Designing a minibinder against a SnoaL-like protein

How does a small protein grip a surface where greasy and charged side chains sit close together? It has to cover the hydrocarbon while giving nearby polar groups partners to replace the water they lose. That is the challenge at this site on a SnoaL-like domain-containing protein from Actinomycetes, where strands bearing leucine and isoleucine lie beside an arginine-rich helical stretch.

Target sequence: MSSAHLTPATDLAGYLTRYAEEITFGDEEPGTVMDRYHTPDYELVNDGILLDRQRLLDHVHSGRRRAAAVRVEVDEALVSGDRVAARYRLTASMRRGNVISTEIHMFGRLADDGRLRRATQLTRTIPASDGGATGP

Starting binder sequence: ESIFAKLTDEEFDALFEHFEKNGFTQENVKEFLKKIAPRLGLKSEEELEKAAKKLYEDLRYAYPELREK

A model of the two together, with the target as the first chain:
């Protein structure tokens, strides 16, 4: 029983941390990684901006070129039926040297197979001088 | 393929310098795109406006720190 047990439904916090690493730094095709955790019709609404699978893939390719490291810290993760909610912080170290930290509030809907079908996120940028450090 | 995906590393660097000087707004994204419109095949004001809106959204998503500029 290898990766078959990790889905957004079975381990939301694990999904948030592993997906970020796998999609940014893994050797697999981005579409394969994305489809492992999300349905093919997955849609993300991030700060009011709709991103479908192809739009997200465009961003993955950019992130793989520009990010040197990514770290996700999950502060809360909840699953109830087909609904998920999480609050987490994502810190990206860019190859050009800057560090970007973002606090993310997420709500989502699961498909029957435990993959994420929909998500909505609101984000807050954590200032650069504070953003690379743990905690407030 | 989106304009965000088509930007070269040099164009990305120039774009961020443009924001440092002028601020991050959809209008300033459009002003930048005018400089590289021939390479991107943007021929009309309508195409330019649509491209600027989409690129602005992509940048807000990928670089949330820009909203503070």
């Amino acid at each position: 029983m290898s990766s078959a047990h990790l889905t957004p439904a079975t381990d939301l916090a694990g999904y948030l941390t592993r997906y970020a690493e796998e999609i940014t730094f893994g050797d697999e095709e981005p579409g394969t990684v994305m489809d492992r955790y999300h349905t093919p019709d997955y849609e993300l609404v991030n700060d009011g901006i709709l991103l479908d699978r192809q739009r997200l893939l465009d961003h993955v390719h950019s992130g793989r070129r520009r990010a040197a490291a990514v770290r996700v810290e999950v502060d809360e993760a909840l699953v109830s039926g087909d609904r998920v909610a999480a609050r987490y912080r994502l810190t990206a170290s860019m190859r050009r040297g800057n560090v970007i930290s973002t606090e993310i509030h997420m709500f989502g809907r699961l498909a029957d197979d435990g993959r994420l079908r929909r998500a909505t996120q609101l984000t807050r940028t954590i200032p650069a001088s504070d953003g690379g450090a743990t905690g407030p | 393929e989106s304009i965000f995906a088509k930007l070269t590393d040099e164009e990305f660097d120039a774009l961020f310098e443009h924001f440092e000087k002028n601020g991050f707004t959809q209008e300033n994204v459009k002003e930048f795109l005018k400089k590289i419109a021939p390479r991107l095949g943007l021929k009309s004001e309508e195409e330019l406006e649509k491209a600027a809106k989409k690129l602005y959204e992509d940048l807000r998503y990928a670089y949330p720190e820009l909203r503070e500029k």

Nothing here is measured: the structures are predictions, and each outcome comes from comparing computed interfaces. Every trial edits the incumbent, the best binder so far, which at first is the starting design.

Trial 1. Problem: Binder Y61, in helix 3, rests against target L44, N46, L51, L56 and H59. What does Y61H do? Solution: It gives a far poorer predicted binder, and Y61 stays. The variant cannot be placed reliably on the target. A smaller, more polar ring probably covers this leucine-rich patch less well.

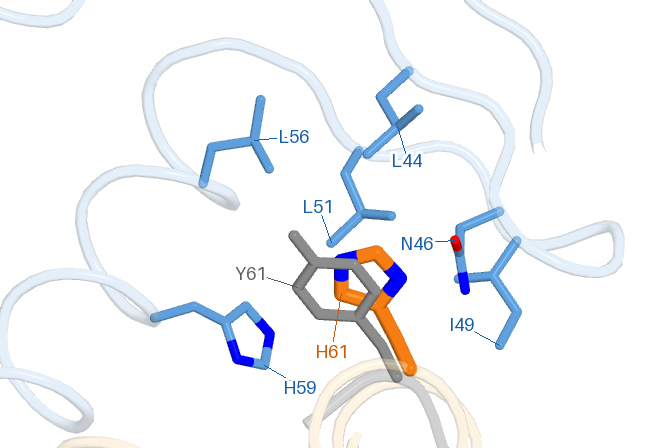
Y61H laid onto the earlier pose near target L44, N46, L51, L56 and H59, with the old side chain gray, the new one orange and target residues blue. These views use one predicted model apiece and draw its polar contacts as dashes; only those that persist from model to model count as bonds in the text.

Trial 2. Problem: Binder D58, also in helix 3, forms a salt bridge with target R55 and both touches and hydrogen-bonds to target H59. How does D58S fare? Solution: The calculation strongly disfavors it, so it is dropped. No dependable binding arrangement emerges, plausibly because serine lacks the charge and reach to engage both partners.

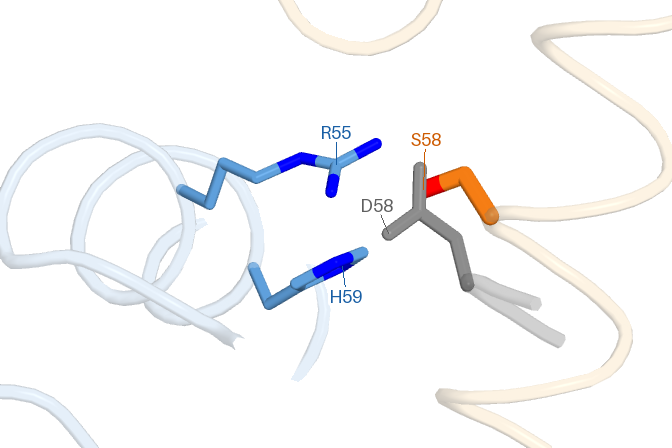
D58S beside target R55 and H59.

Trial 3. Problem: In helix 1, binder D13 pairs with the charge of target R96. What comes of D13W? Solution: The edit is expected to reduce affinity and is not kept. Tryptophan lies against R96, as aromatic rings often do with arginine, but that contact apparently does not repay the lost salt bridge.

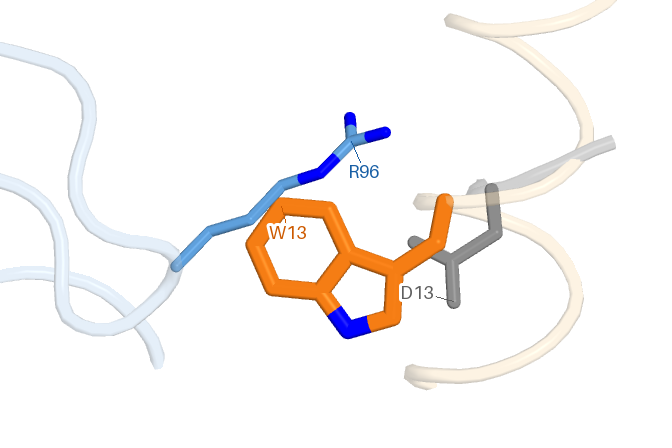
D13W beside target R96.

Trial 4. Problem: Binder Y61 covers the target patch around L44 and L51. What happens with Y61E? Solution: This is predicted to be highly deleterious, and the incumbent stands. The binder's position becomes uncertain. Removing the ring and pressing a charge against leucines are both likely to be costly.

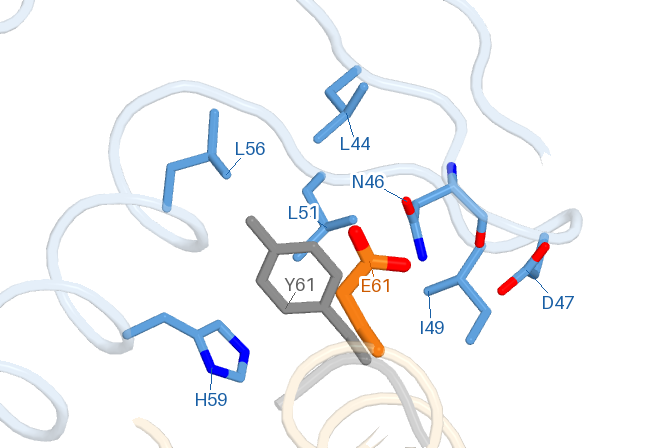
Y61E laid onto the earlier pose, near target L44, N46, L51, L56 and H59.

Trial 5. Problem: Binder Y63, in the loop between helices 3 and 4, leans on target I100. How does Y63R compare? Solution: It is computed to be very unfavorable and is discarded. The model settles on no trustworthy pose. Arginine gives up the aromatic surface and may also be repelled by nearby target R66.

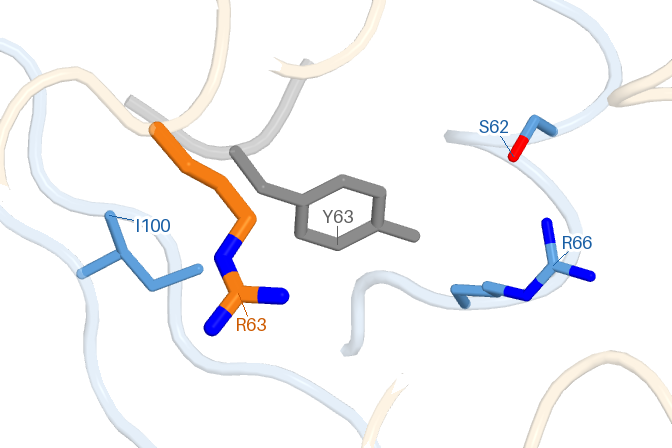
Y63R laid onto the earlier pose, near target S62, R66 and I100.

Trial 6. Problem: Binder F12, in helix 1, sits against target R66. What is the effect of F12W? Solution: It is predicted to be roughly neutral, so F12 remains. The binder shifts, W12 has no lasting target contact, and binder D9 loses its salt bridge to R66. Meanwhile binder Y63 hydrogen-bonds to target S62 and touches R66, and binder E65 forms a salt bridge with R66. These gains and losses may cancel.

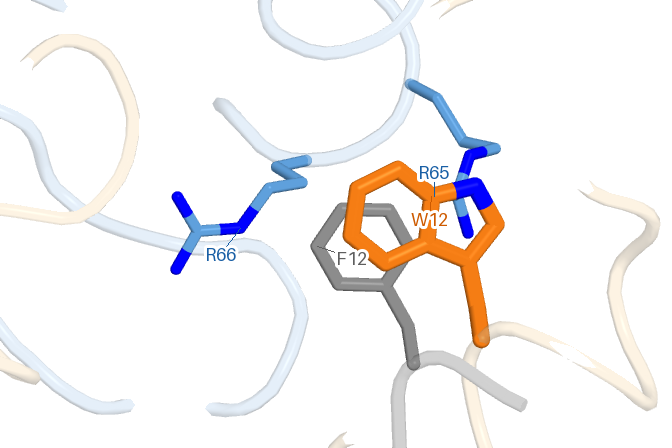
F12W near target R65 and R66.

Trial 7. Problem: Binder E65, in helix 4, contacts target I100. Where does E65H lead? Solution: The variant is a better predicted binder and becomes the incumbent. H65 still meets I100, and binder P64 now joins it, although binder Y61 loses touch with target L56. A mostly uncharged side chain may be easier to seat beside isoleucine than a carboxylate.

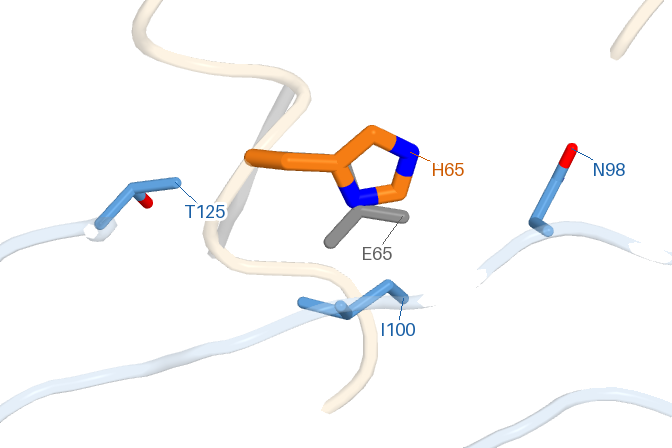
E65H with target N98, I100 and T125.

Trial 8. Problem: Binder D58 links helix 3 to target R55 and H59. What does D58G bring? Solution: Affinity is expected to fall sharply, and the aspartate stays. The variant has no reliable placement. Glycine removes the carboxylate that serves both target residues, and its flexibility may also weaken the helix.

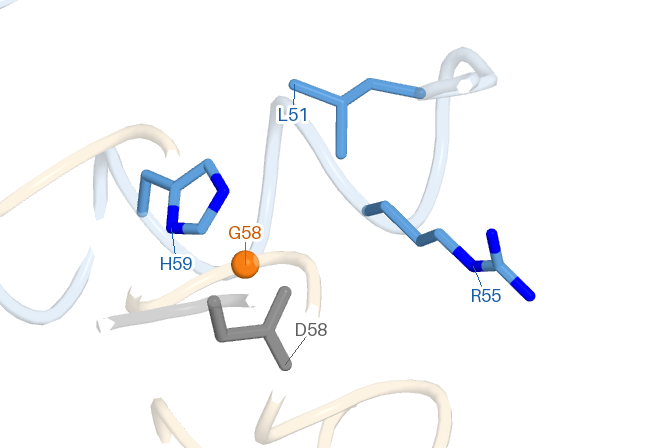
D58G with target L51, R55 and H59.

Trial 9. Problem: Binder H65 lies against target I100. How does H65I turn out? Solution: It is heavily disfavored by the calculation, so H65 is retained. I65 touches target G131 instead, while binder P64 loses contact with target I100 and binder E68 with target T125. The branched side chain seems to unseat helix 4, a reminder that two hydrophobic residues need not pack together.

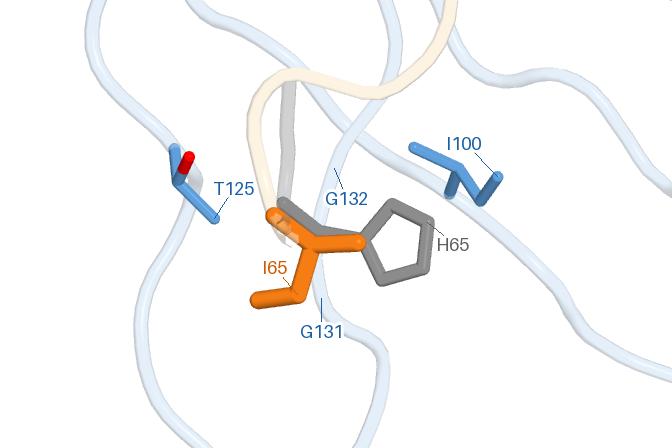
H65I with target I100, T125, G131 and G132.

Trial 10. Problem: Binder R67, in helix 4, makes a salt bridge with target D47 and hydrogen bonds to the backbone and side chain of target T123. What follows from R67T? Solution: Predicted binding is about the same, and R67 stays. Threonine makes no consistent target contact. The contacts do not explain why losing so much costs so little.

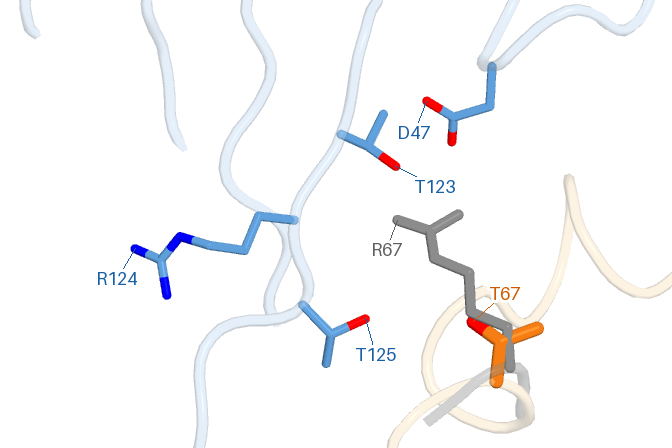
R67T with target D47, T123, R124 and T125.

Trial 11. Problem: With binder H65 resting on target I100, what does H65N do? Solution: The edit is computed to be about neutral and is not adopted. Asparagine keeps the I100 contact. Taken with glutamate and isoleucine, this suggests that the position suits a polar side chain with little or no charge.

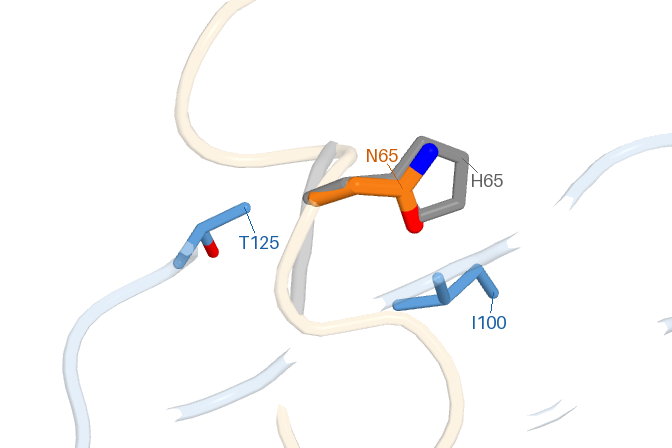
H65N beside target I100 and T125.

Trial 12. Problem: Binder E68, in helix 4, touches target T125. How does E68T fare? Solution: The calculation has no real preference, leaving the incumbent in place. T68 finds no steady partner, and binder R67 loses its hydrogen bond to the backbone of target T123. Neither interaction appears essential.

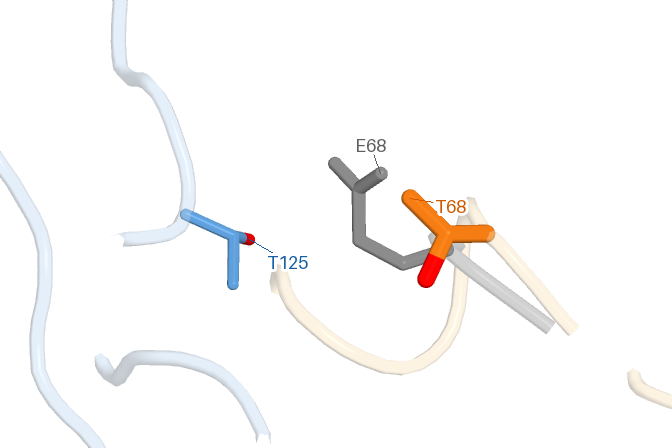
E68T beside target T125.

Trial 13. Problem: Binder R60, in helix 3, only grazes target I49. What comes of R60K? Solution: Expected affinity is essentially unchanged, so R60 remains. Lysine preserves the charge and settles against I49, while binder E68 loses contact with target T125, perhaps an even trade.

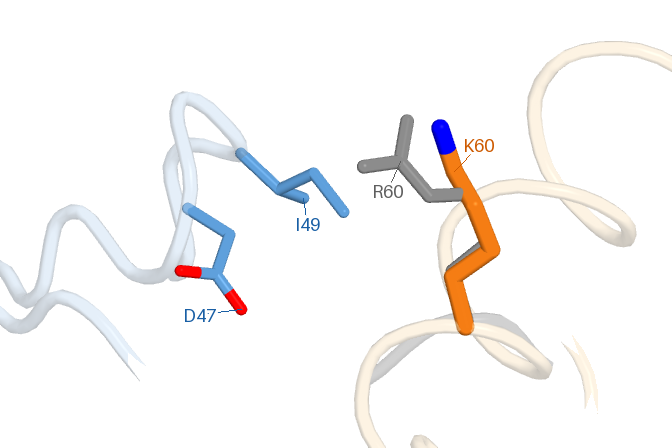
R60K with target D47 and I49.

Trial 14. Problem: Binder D58 still engages target R55 and H59. What does D58S do in a binder carrying H65? Solution: It is predicted to be strongly deleterious and is again dropped. Serine merely brushes both partners, and binder K54 no longer packs against R55, though binder Y61 regains target L56. The missing salt bridge and hydrogen bond are the likely cause.

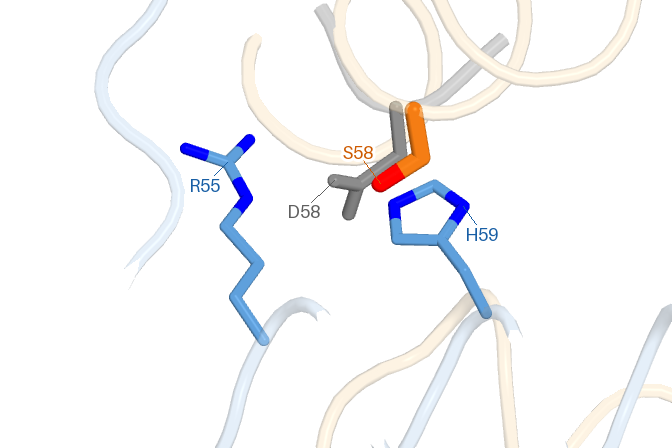
D58S with target R55 and H59.

Trial 15. Problem: Binder E20, in helix 1, has no persistent contact with the target. What is the effect of E20K? Solution: It is predicted to be beneficial and joins E65H in the incumbent. K20 has no persistent contact either, so direct interactions do not explain the gain. The charge reversal might act on the binder's own fold or through longer-range electrostatics.

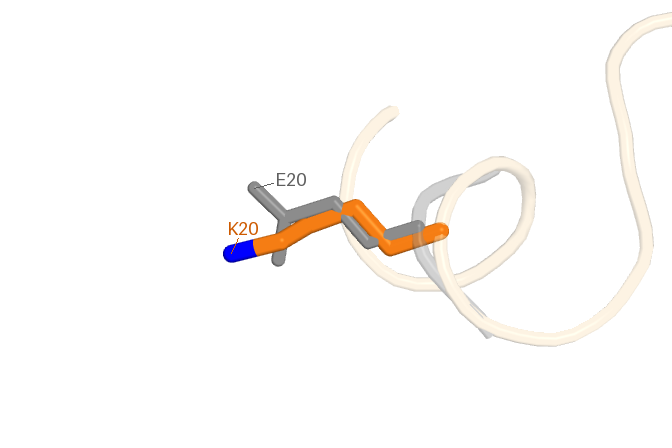
E20K, with no target residue close enough to be drawn.

Trial 16. Problem: Binder Y63 meets target I100 from its loop. How does Y63F compare? Solution: This variant is a poorer predicted binder, and the tyrosine stays. F63 only skims target M94 and I100. Binder D9 loses its salt bridge to target R65, while the backbone of binder L7 gains a hydrogen bond to target R66. The hydroxyl may help position the ring, though it shows no hydrogen bond to the target in the incumbent.

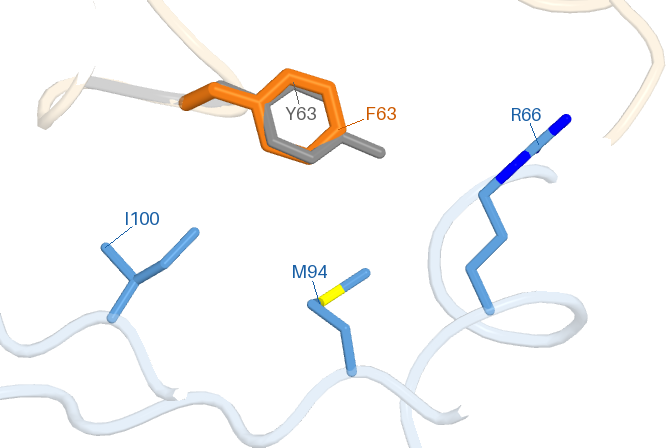
Y63F with target R66, M94 and I100.

Trial 17. Problem: Binder E1, in the N-terminal loop, makes glancing contact with target D58. What happens with E1I? Solution: It is computed to be highly unfavorable and is set aside. The binder takes a different pose, with the backbone of I1 hydrogen-bonded to target N46. A hydrophobic terminus may compete for the patch that binder Y61 occupies.

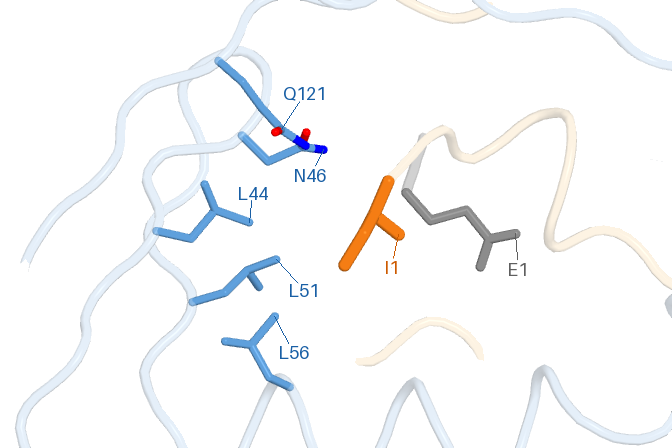
E1I with the old binder laid onto the new pose, near target L44, N46, L51, L56 and Q121.

Trial 18. Problem: Binder Y61 now contacts target L44, N46, L51 and H59. What does Y61H do alongside H65 and K20? Solution: It is expected to reduce affinity greatly, so the incumbent holds. Histidine touches N46, L51 and H59 and adds a hydrogen bond to N46, but loses L44. The backbone of binder K54 also loses its hydrogen bond to target R55. The new polar bond apparently cannot replace the larger ring's coverage.

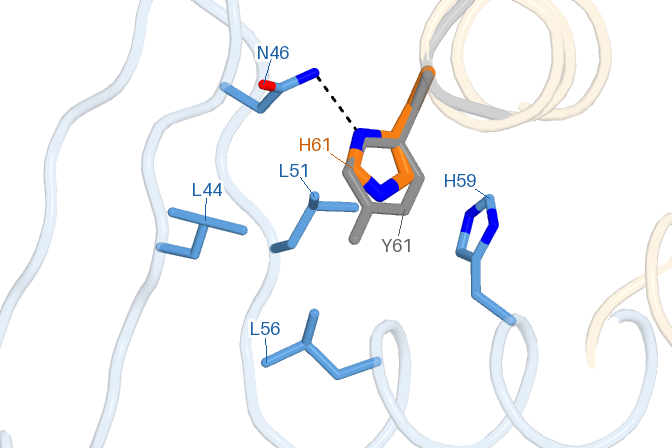
Y61H with target L44, N46, L51, L56 and H59.

The best design overall carries E20K/E65H. It is a far better predicted binder than the start, and its interface is modelled with confidence.

Final binder sequence: ESIFAKLTDEEFDALFEHFKKNGFTQENVKEFLKKIAPRLGLKSEEELEKAAKKLYEDLRYAYPHLREK

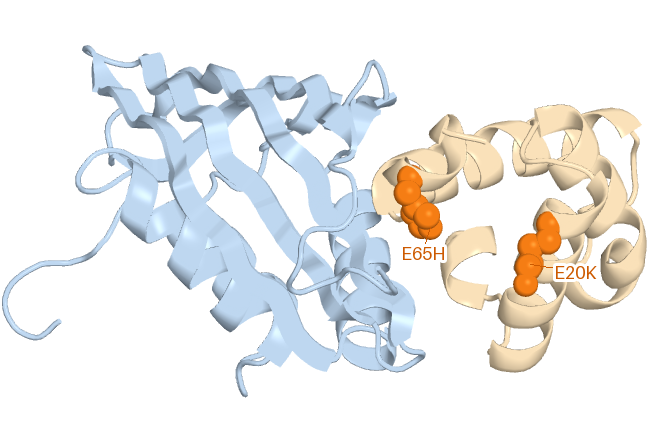
The final complex, with the target pale blue, the binder pale orange and the E20K/E65H side chains as orange spheres.

What does this target want from a binder? The predictions favor an interface built on binder D58, Y61 and Y63. Position 58 calls for a carboxylate that reaches target R55 and H59, and position 61 for a large aromatic ring over target L44, N46, L51 and H59. At position 63, beside target I100, tyrosine is preferred even to phenylalanine.

Around that core, the calculations favor histidine or asparagine at binder position 65, aspartate at 13 facing target R96, and lysine at 20 for reasons that remain unclear. Binder positions 12, 60, 67 and 68 each tolerate the one substitution tried, so a well-connected residue is not always a necessary one. The predictions argue against trimming the binder's D58, putting a smaller or charged side chain at 61, placing arginine at 63, trading the salt bridge at 13 for aromatic bulk, and introducing isoleucine at 65 or the N-terminus.